The target was a RidA family protein from Acinetobacter, with this sequence: MTFSNPDIGYFEQDLFDAFSFSQIAETEHMVFFSGVAPLKGGLADLQLIGSNSSEQLSFVLDIIEKCLKHSNLEKKNIIAWTFYTTDIQEFAAKASPVLNQWLEGHKPTSTTVEVSGLIHPEQTIEITVTALRT

The binder was a nanobody (VHH), and it started from this sequence: EVQLVESGGGLVQPGGSLTLSCAASGFSLSDFWLAWYRQAPGKKRELVAGIGTDGSTNYMDSVKGRFTISRDNAKNSVYLQMNSLRAEDTAVYYCAAANWSREGGPHIELYWGQGTLVTVSS

Backbone model:
């Protein structure tokens, strides 16, 4: 079992150390990503990426793809993902075309929930991912 | 008023030792992740050592075996023992405290000290 925090333009190591979490956990068959947020940097300079839900979603999907690449996986290896959103009406209206294009026909299991808040006050989405090695 | 105040910096010869101290006032360190960062001229501020509320520690590779971070919650302080100092350890050293906020929902509460200069020179 391996835990890693790849250098992919996402969080710096001090954030992982301060709050005791890893970005990626890998077993022989299964790969788990911590929730990916539209945030970048370390404790001193953590910043929100994206001025709206669409830009935030685009950044989050980019980080997920980089996590997959780090683990030698592809989008088709995603078996399940969960969306946490602060505005489910906006998510339902605007996210589907972006996700359908990004997935390129792949259909993982999916859960979407509305939450009262995420770790940044202006953050609108966070996504957890479970992947399977084939 | 919330403050972190570093002390213990100074001039030391290569191979020497220093102890940095950081005392907090206006809040309790006991629930915080504590750390020492450093910034050399022309370089980015970098994490040197961290210590969790459970006492678990992490170190940058270049200081492992030479530096020791410790916390004393009764004195509301964090320390960095620096041994076998090298010229590349010359920097301004900053203490930091971080935790999730206890108000308004989850976000990061982060405090910095003003810094203390360490110069390793012959």
């Amino acid at each position: 079992m391996t835990f890693s925090n790849p250098d992919i333009g996402y969080f710096e190591q001090d954030l992982f150390d301060a709050f005791s979490f890893s970005q990626i956990a890998e077993t022989e068959h299964m790969v788990f990503f911590s929730g990916v947020a539209p945030l970048k940097g370390g404790l001193a300079d953590l910043q929100l990426i994206g001025s709206n839900s669409s830009e935030q979603l685009s950044f989050v999907l980019d980080i997920i793809e980089k996590c997959l690449k780090h683990s030698n996986l592809e989008k088709k290896n995603i078996i399940a993902w969960t969306f946490y959103t602060t505005d489910i009406q906006e998510f339902a209206a605007k996210a589907s075309p972006v996700l359908n294009q990004w997935l390129e026909g792949h259909k993982p299991t999916s859960t979407t929930v509305e939450v009262s808040g995420l770790i940044h006050p202006e953050q609108t989405i966070e996504i957890t991912v479970t992947a399977l090695r084939t | 008023e919330v403050q972190l105040v570093e002390s213990g910096g100074g001039l030391v010869q290569p191979g020497g030792s220093l102890t940095l101290s950081c005392a907090a006032s206006g809040f309790s360190l006991s629930d915080f992740w504590l750390a020492w960062y450093r910034q050399a001229p022309g370089k980015k501020r970098e994490l040197v050592a961290g210590i969790g509320t459970d006492g678990s520690t992490n170190y940058m590779d270049s200081v492992k075996g030479r530096f020791t971070i410790s916390r004393d919650n009764a004195k509301n302080s964090v320390y960095l023992q620096m041994n076998s100092l090298r010229a590349e350890d010359t920097a301004v050293y900053y203490c930091a405290a971080a935790n999730w906020s206890r108000e308004g929902g989850p976000h990061i509460e982060l405090y910095w000290g003003q810094g203390t200069l360490v110069t390793v020179s012959s």

The site combined helical residues of the target, D14, D17, A18 and F19, with loop residues that included L43 through L46 and G117 through I119. It therefore offered both acidic side chains and a patch of hydrophobic ones. In the starting nanobody, W33 of CDR1 and N58 of CDR2 met the target around D17, while CDR3 covered the target's F19, L43 and I119. The framework took part too, with Y37 hydrogen bonded to target D14, L47 resting against that same aspartate, and W112 against target A44.

Residues are numbered sequentially along each chain, without an antibody numbering scheme. All the complexes were computer models, and the binding outcomes were predicted from them, not measured. Each step edited the nanobody and was compared with the parent sequence, meaning the best design up to that point.

The first step was W33→F in CDR1, and predicted affinity decreased. The tryptophan had lain across the target's D17, A18 and L43, and phenylalanine reached the same residues. Elsewhere, binder N58 gained a hydrogen bond to target D17, and binder P106 met target P121. Those additions did not make up the difference, perhaps because the smaller ring covered this surface less fully than the indole. W33 stayed.

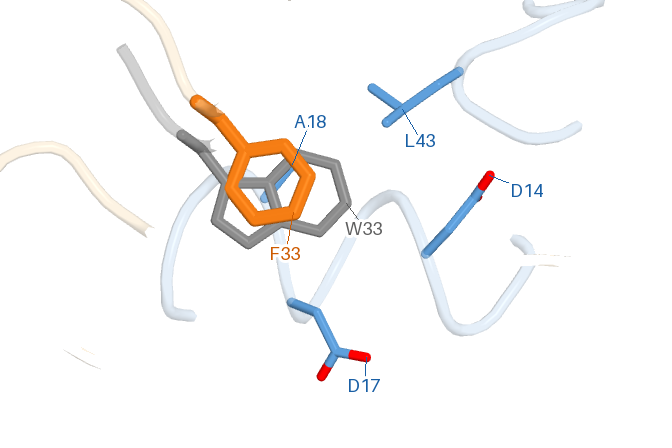
W33→F is shown with target D14, D17, A18 and L43, with the old side chain in gray, the new one in orange and the target's residues in blue. Each close-up shows one of several predicted models, with close polar atoms joined by dashes; a bond that most other predictions lack is treated as absent in the text.

Next came W100→I in CDR3, which brought a large increase in predicted affinity. Both side chains sat against the target's F19 and I119, and the only other change was that binder I108 lost contact with target L43. The gain thus came without new partners. A plausible reading is that a compact, branched side chain fitted this hydrophobic spot more comfortably than a broad ring system. The I100 design became the parent sequence.

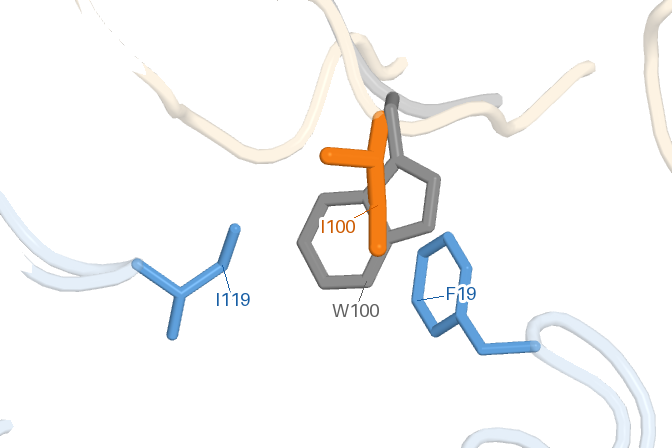
W100→I is shown beside target F19 and I119.

With N58→Y in CDR2, predicted affinity decreased sharply. Asparagine had rested against target D17, and so did tyrosine, so the contacts alone did not explain the loss. The aromatic ring may have been too bulky for the space beside that aspartate. The edit was dropped.

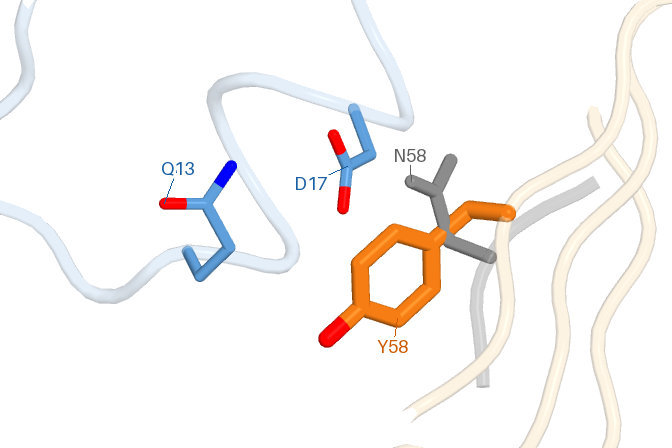
N58→Y appears with target Q13 and D17.

Back in CDR3, the edit I108→Y lowered predicted affinity. In the parent sequence, isoleucine lay against the target's F19 and I119. Tyrosine kept those and extended to target L46, while framework R45 of the binder met target A44. Touching more of the target was not enough, possibly because a rigid ring with a polar hydroxyl matched this nonpolar surface less well. I108 was retained.

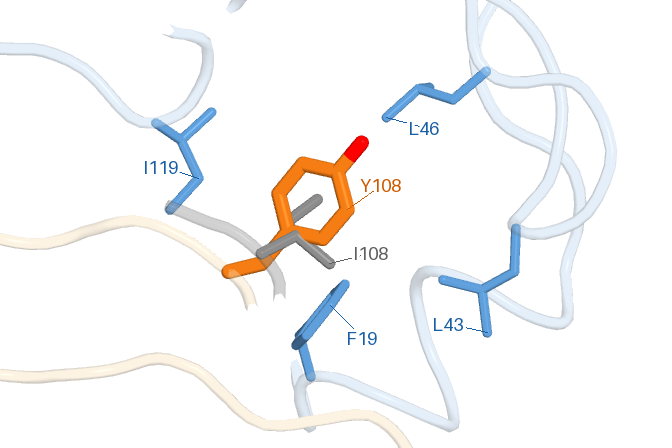
I108→Y is drawn among target F19, L43, L46 and I119.

The following step combined N99→I, I100→L and I108→F, all in CDR3, and the result was a decrease in predicted affinity. Position 99 only grazed target F19, before and after. Leucine at 100 kept the target's F19 and I119, while phenylalanine at 108 held on to F19 but traded I119 for L43 and L46. All the new side chains were hydrophobic, which suggests that shape mattered as well, although no single edit could be blamed. None was carried forward.

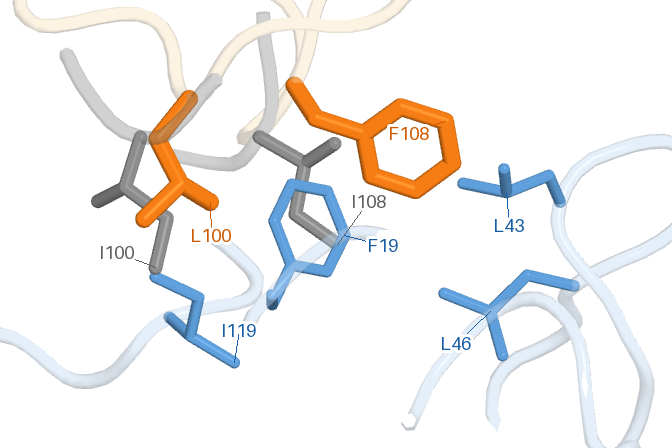
I108→F and I100→L are shown with target F19, L43, L46 and I119.

A98→V, I100→V and H107→L were then made together in CDR3, and predicted affinity fell a long way. The valines kept the existing partners, target L43 for position 98 and target F19 and I119 for position 100. Where H107 had only brushed target I119, leucine settled against the target's L46, I119 and H120. Binder R102 also formed hydrogen bonds to the backbone of target L118 and I119, and binder I108 reached target L46.

In the framework, however, Y37 lost its close packing with target D14, and W112 lost target A44. Gains along CDR3 may have come at the expense of how the rest of the nanobody was seated. The edits' effects could not be separated, and the parent sequence stood.

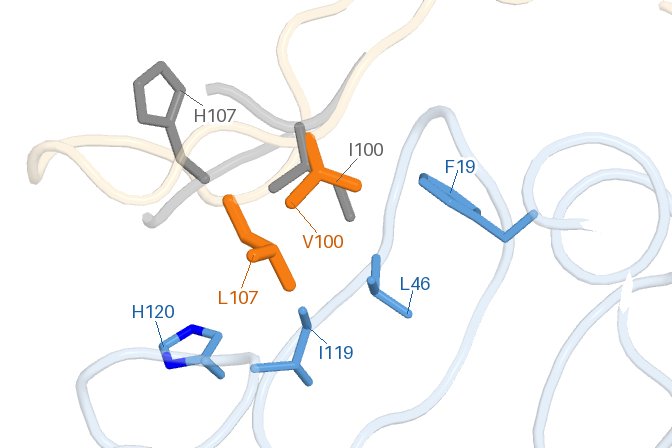
H107→L and I100→V appear with target F19, L46, I119 and H120, with the old binder laid onto the new pose.

W33→N, in CDR1, produced a large decrease in predicted affinity. Tryptophan had spanned the target's helical D17 and A18 and its loop residue L43. With asparagine, the nanobody could not be placed reliably on the target, so there were no new contacts to interpret. Taken with the milder loss for phenylalanine, this suggested a need for a broad aromatic surface here. Tryptophan remained.

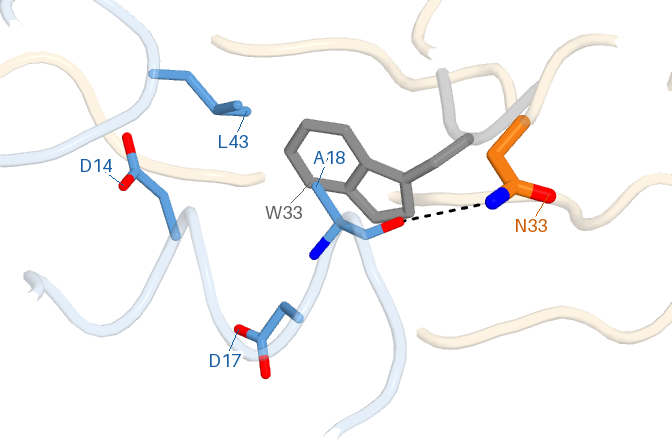
W33→N is shown near target D14, D17, A18 and L43.

When the CDR3 edit was I108→V, predicted affinity decreased. Valine touched target F19 and I119 just as isoleucine had. It has the same branching but is one carbon smaller, so it probably filled the space between them less completely. The parent sequence was unchanged.

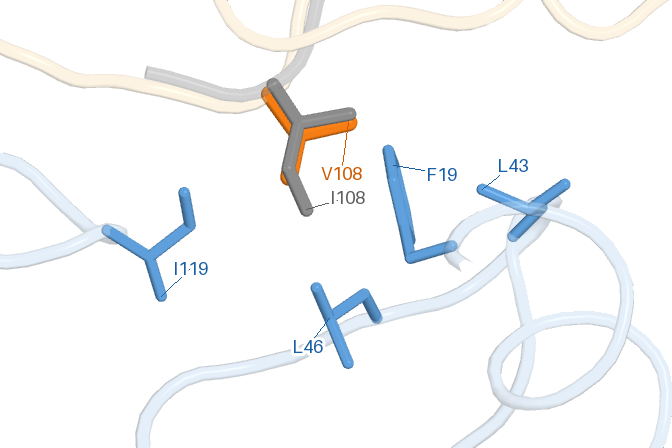
I108→V is drawn with target F19, L43, L46 and I119.

Farther along CDR3, L110→H left predicted affinity about the same. Histidine took over the leucine's contact with target L43, which also gained a contact with binder W112 and lost one with binder W33. The position seemed to tolerate a more polar side chain of similar size, perhaps because the shifts around that target leucine balanced out. With no clear advantage to the edit, L110 was kept.

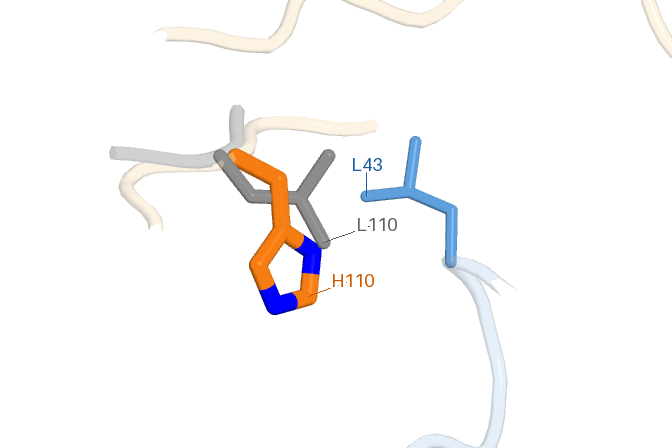
L110→H is shown next to target L43.

The step I108→K in CDR3 decreased predicted affinity steeply. Lysine still lay along the target's F19 and I119, but the surrounding contacts changed. Binder Y37, R45 and A98 picked up target L43, A44 and F19, respectively, while binder N58 lost target D17 and binder I100 lost target I119. A charge is costly to place among hydrophobic side chains, and that probably unsettled the fit. The lysine was not kept.

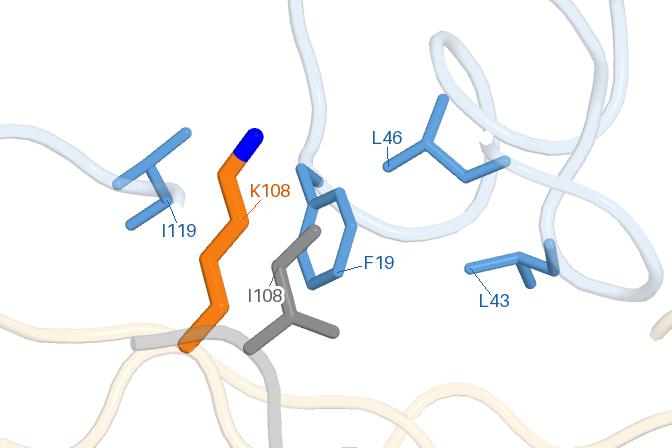
I108→K appears among target F19, L43, L46 and I119.

At the same position, I108→P gave a decrease in predicted affinity. Proline preserved the contacts with target F19 and I119. The binder's R45 and W112 gained target A44 and L43, respectively, but its L47 and N58 came away from target D14 and D17. Proline is nonpolar but short, and it constrains the backbone, so it may have shifted the nanobody away from the acidic residues of the helix. Isoleucine stayed in place.

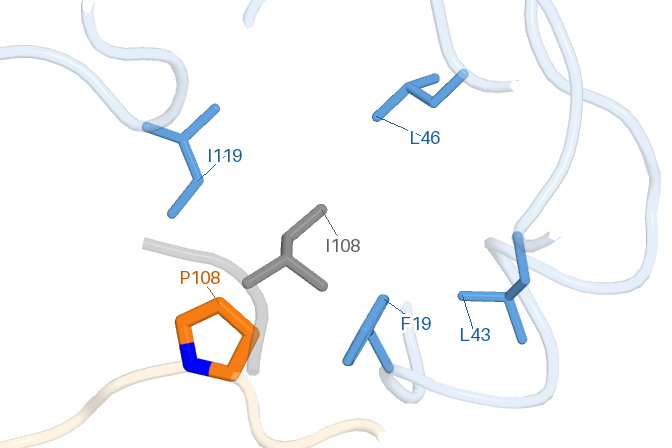
I108→P is shown with target F19, L43, L46 and I119.

Another step joined A98→S, I100→L and H107→N in CDR3, and predicted affinity decreased greatly. Each position kept its target partners: 98 met L43, 100 met F19 and I119, and 107 remained at the very edge of I119. Binder I108 gained target L43, and the contact with target A44 passed from binder W112 to L110. These modest shifts did not account for so large a loss. A serine hydroxyl beside a leucine could be unfavorable, but that edit was not tested alone. All three were discarded.

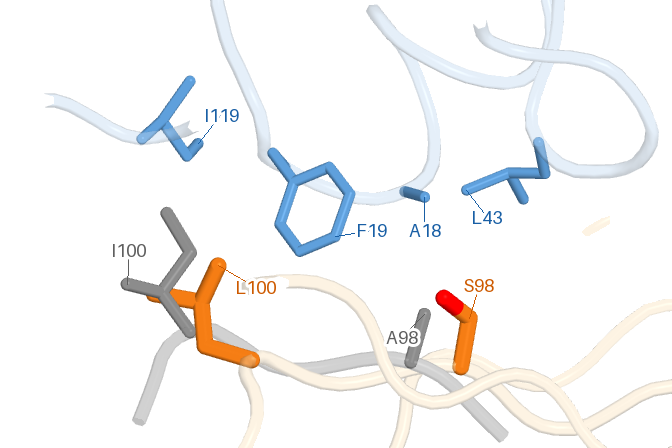
I100→L and A98→S are drawn with target A18, F19, L43 and I119.

After the single edit A98→P, predicted affinity was far lower. Alanine, near the start of CDR3, had set its methyl group against target L43, whereas the proline variant gave no trustworthy model of the complex. Proline removes a backbone hydrogen bond donor and restricts the chain, which may have distorted the base of the loop. A98 was retained.

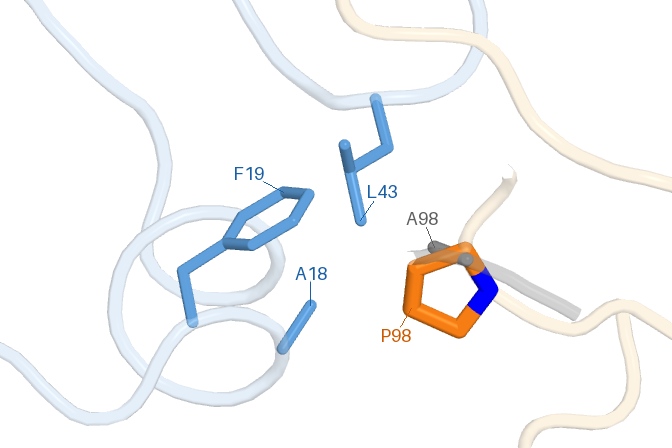
A98→P is shown beside target A18, F19 and L43.

A98→Y followed, with a large decrease in predicted affinity. Here too the binding arrangement was uncertain, so the fate of the contact with target L43 was unknown. The likely difficulty was a large ring in a space suited to a methyl group. Every design that replaced this alanine, alone or alongside other edits, fared much worse, and the parent sequence kept it.

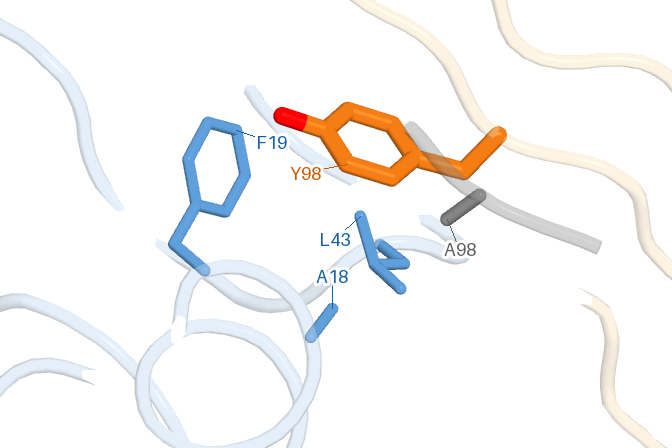
A98→Y appears with target A18, F19 and L43.

In CDR2, N58→V increased predicted affinity. Valine leaned on target D17, as asparagine had, so the contacts offered no direct explanation. Since tyrosine had done poorly here, a compact side chain may have fitted best, with valine lying against the carbon portion of the aspartate while leaving its charge exposed to water. An acidic neighbor does not always call for a polar partner. V58 joined I100 in the parent sequence.

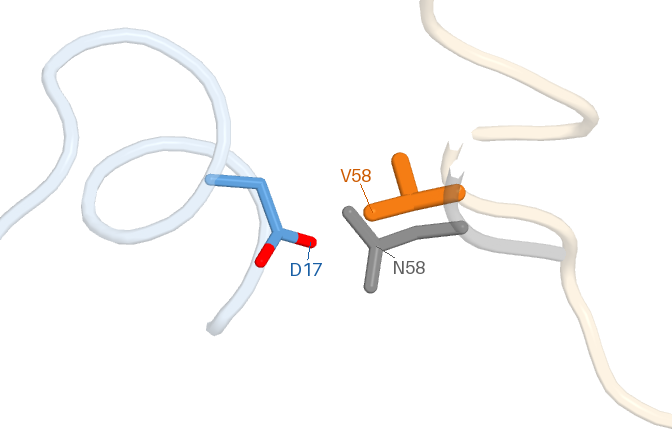
N58→V is shown against target D17.

Then F32→Y in CDR1 was combined with N99→R and R102→Y in CDR3, and predicted affinity increased. Positions 32 and 102 had no consistent contact with the target in either form, and position 99 continued merely to skim target F19. The new contacts appeared elsewhere: binder K44, in the framework, formed a salt bridge with target D45, and binder P106 met target L118. The edits may have acted indirectly, through loop shape or the angle of approach, and none could be credited alone. All three entered the parent sequence.

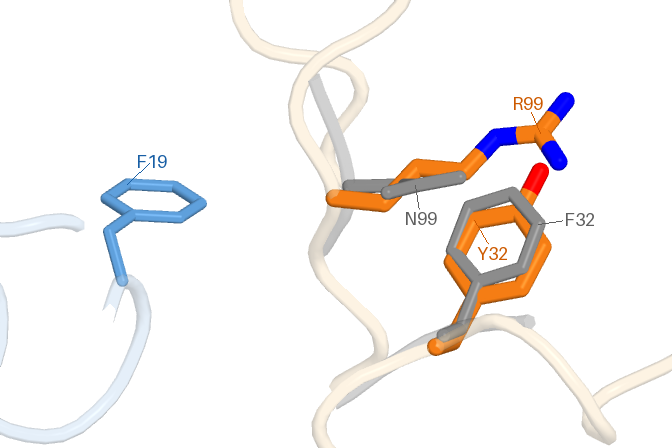
N99→R and F32→Y are drawn with target F19.

The edit I100→W restored the starting residue at that CDR3 position, and predicted affinity dropped sharply. Tryptophan touched target F19 and I119, as isoleucine had, while binder P106 lost target G117. This agreed with the earlier comparison in a different sequence background, and suggested that the larger side chain kept the loop from settling closely on the target. I100 stayed.

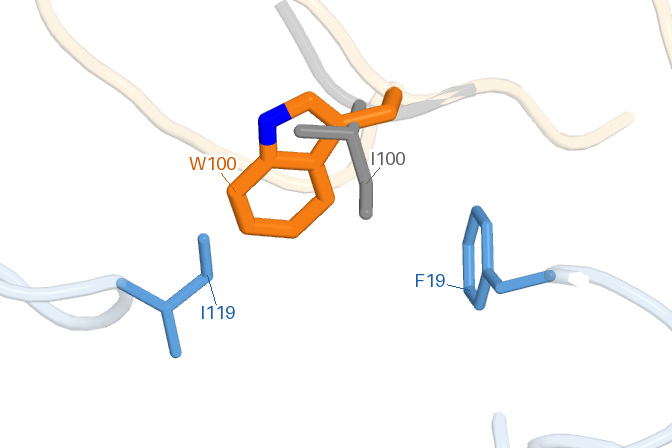
I100→W is shown beside target F19 and I119.

W33→K in CDR1 was made together with I100→L and L110→I in CDR3, and the outcome was a large decrease in predicted affinity. In the parent sequence, W33 had covered target D17, A18 and L43, I100 had met target F19 and I119, and L110 had touched target L43. The variant could not be positioned with any certainty, so its contacts were unknown. Losing the indole was a plausible cause, given the other results at position 33, but the effects of the three edits could not be told apart. None was kept.

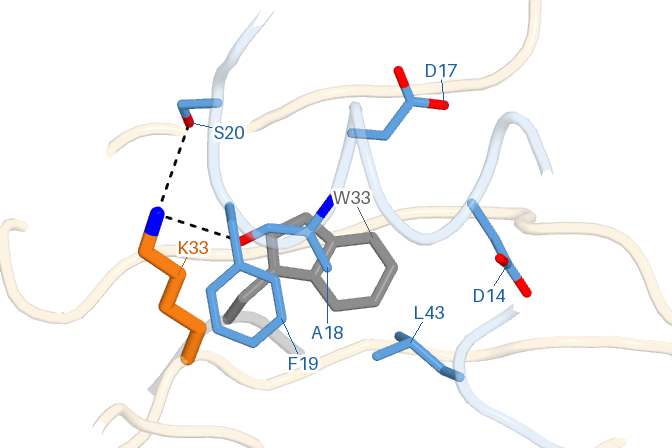
W33→K appears with target D14, D17, A18, F19, S20 and L43.

The best design overall carried F32→Y, N58→V, N99→R, W100→I and R102→Y. Its predicted affinity was far higher than that of the start, and its interface was modeled with confidence.

Its sequence was: EVQLVESGGGLVQPGGSLTLSCAASGFSLSDYWLAWYRQAPGKKRELVAGIGTDGSTVYMDSVKGRFTISRDNAKNSVYLQMNSLRAEDTAVYYCAAARISYEGGPHIELYWGQGTLVTVSS

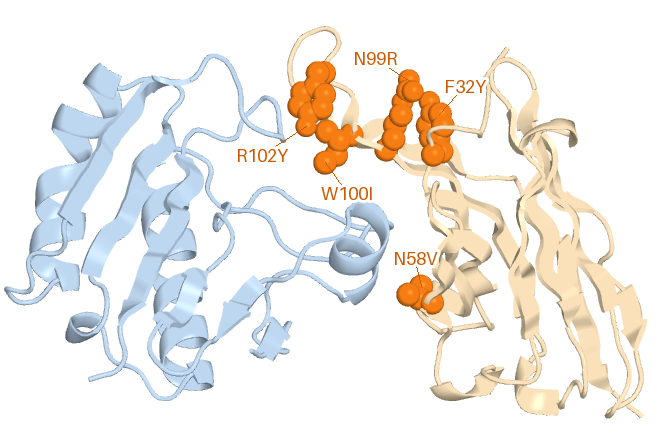
The whole final complex is shown with the target in pale blue, the binder in pale orange and the side chains that differ from the start as orange spheres.

What the predictions favored against this target was a closely fitted nonpolar surface over its F19, L43 and I119. On the binder, that meant a small alanine at 98, isoleucines at 100 and 108, and a broad tryptophan at 33 reaching from the target's helix to L43. Binder P106 lay along target G117 to I119, and position 110 accepted leucine or histidine. Beside target D17, a compact valine at 58 was preferred, and the binder's Y32, R99 and Y102 were favored as a group. The framework, which was never edited, supplied Y37 and L47 against target D14, W112 against target A44, and salt bridges from K44 to target E12 and D45.

The predictions argued against bulky aromatics at binder positions 58, 98, 100 and 108, against a smaller residue at 33, against proline at 98 or 108, and against lysine or a shortened side chain at 108. Several variants reached additional target residues and still lost predicted affinity, so the size and shape of each side chain appeared to be a better guide than how much of the target it touched.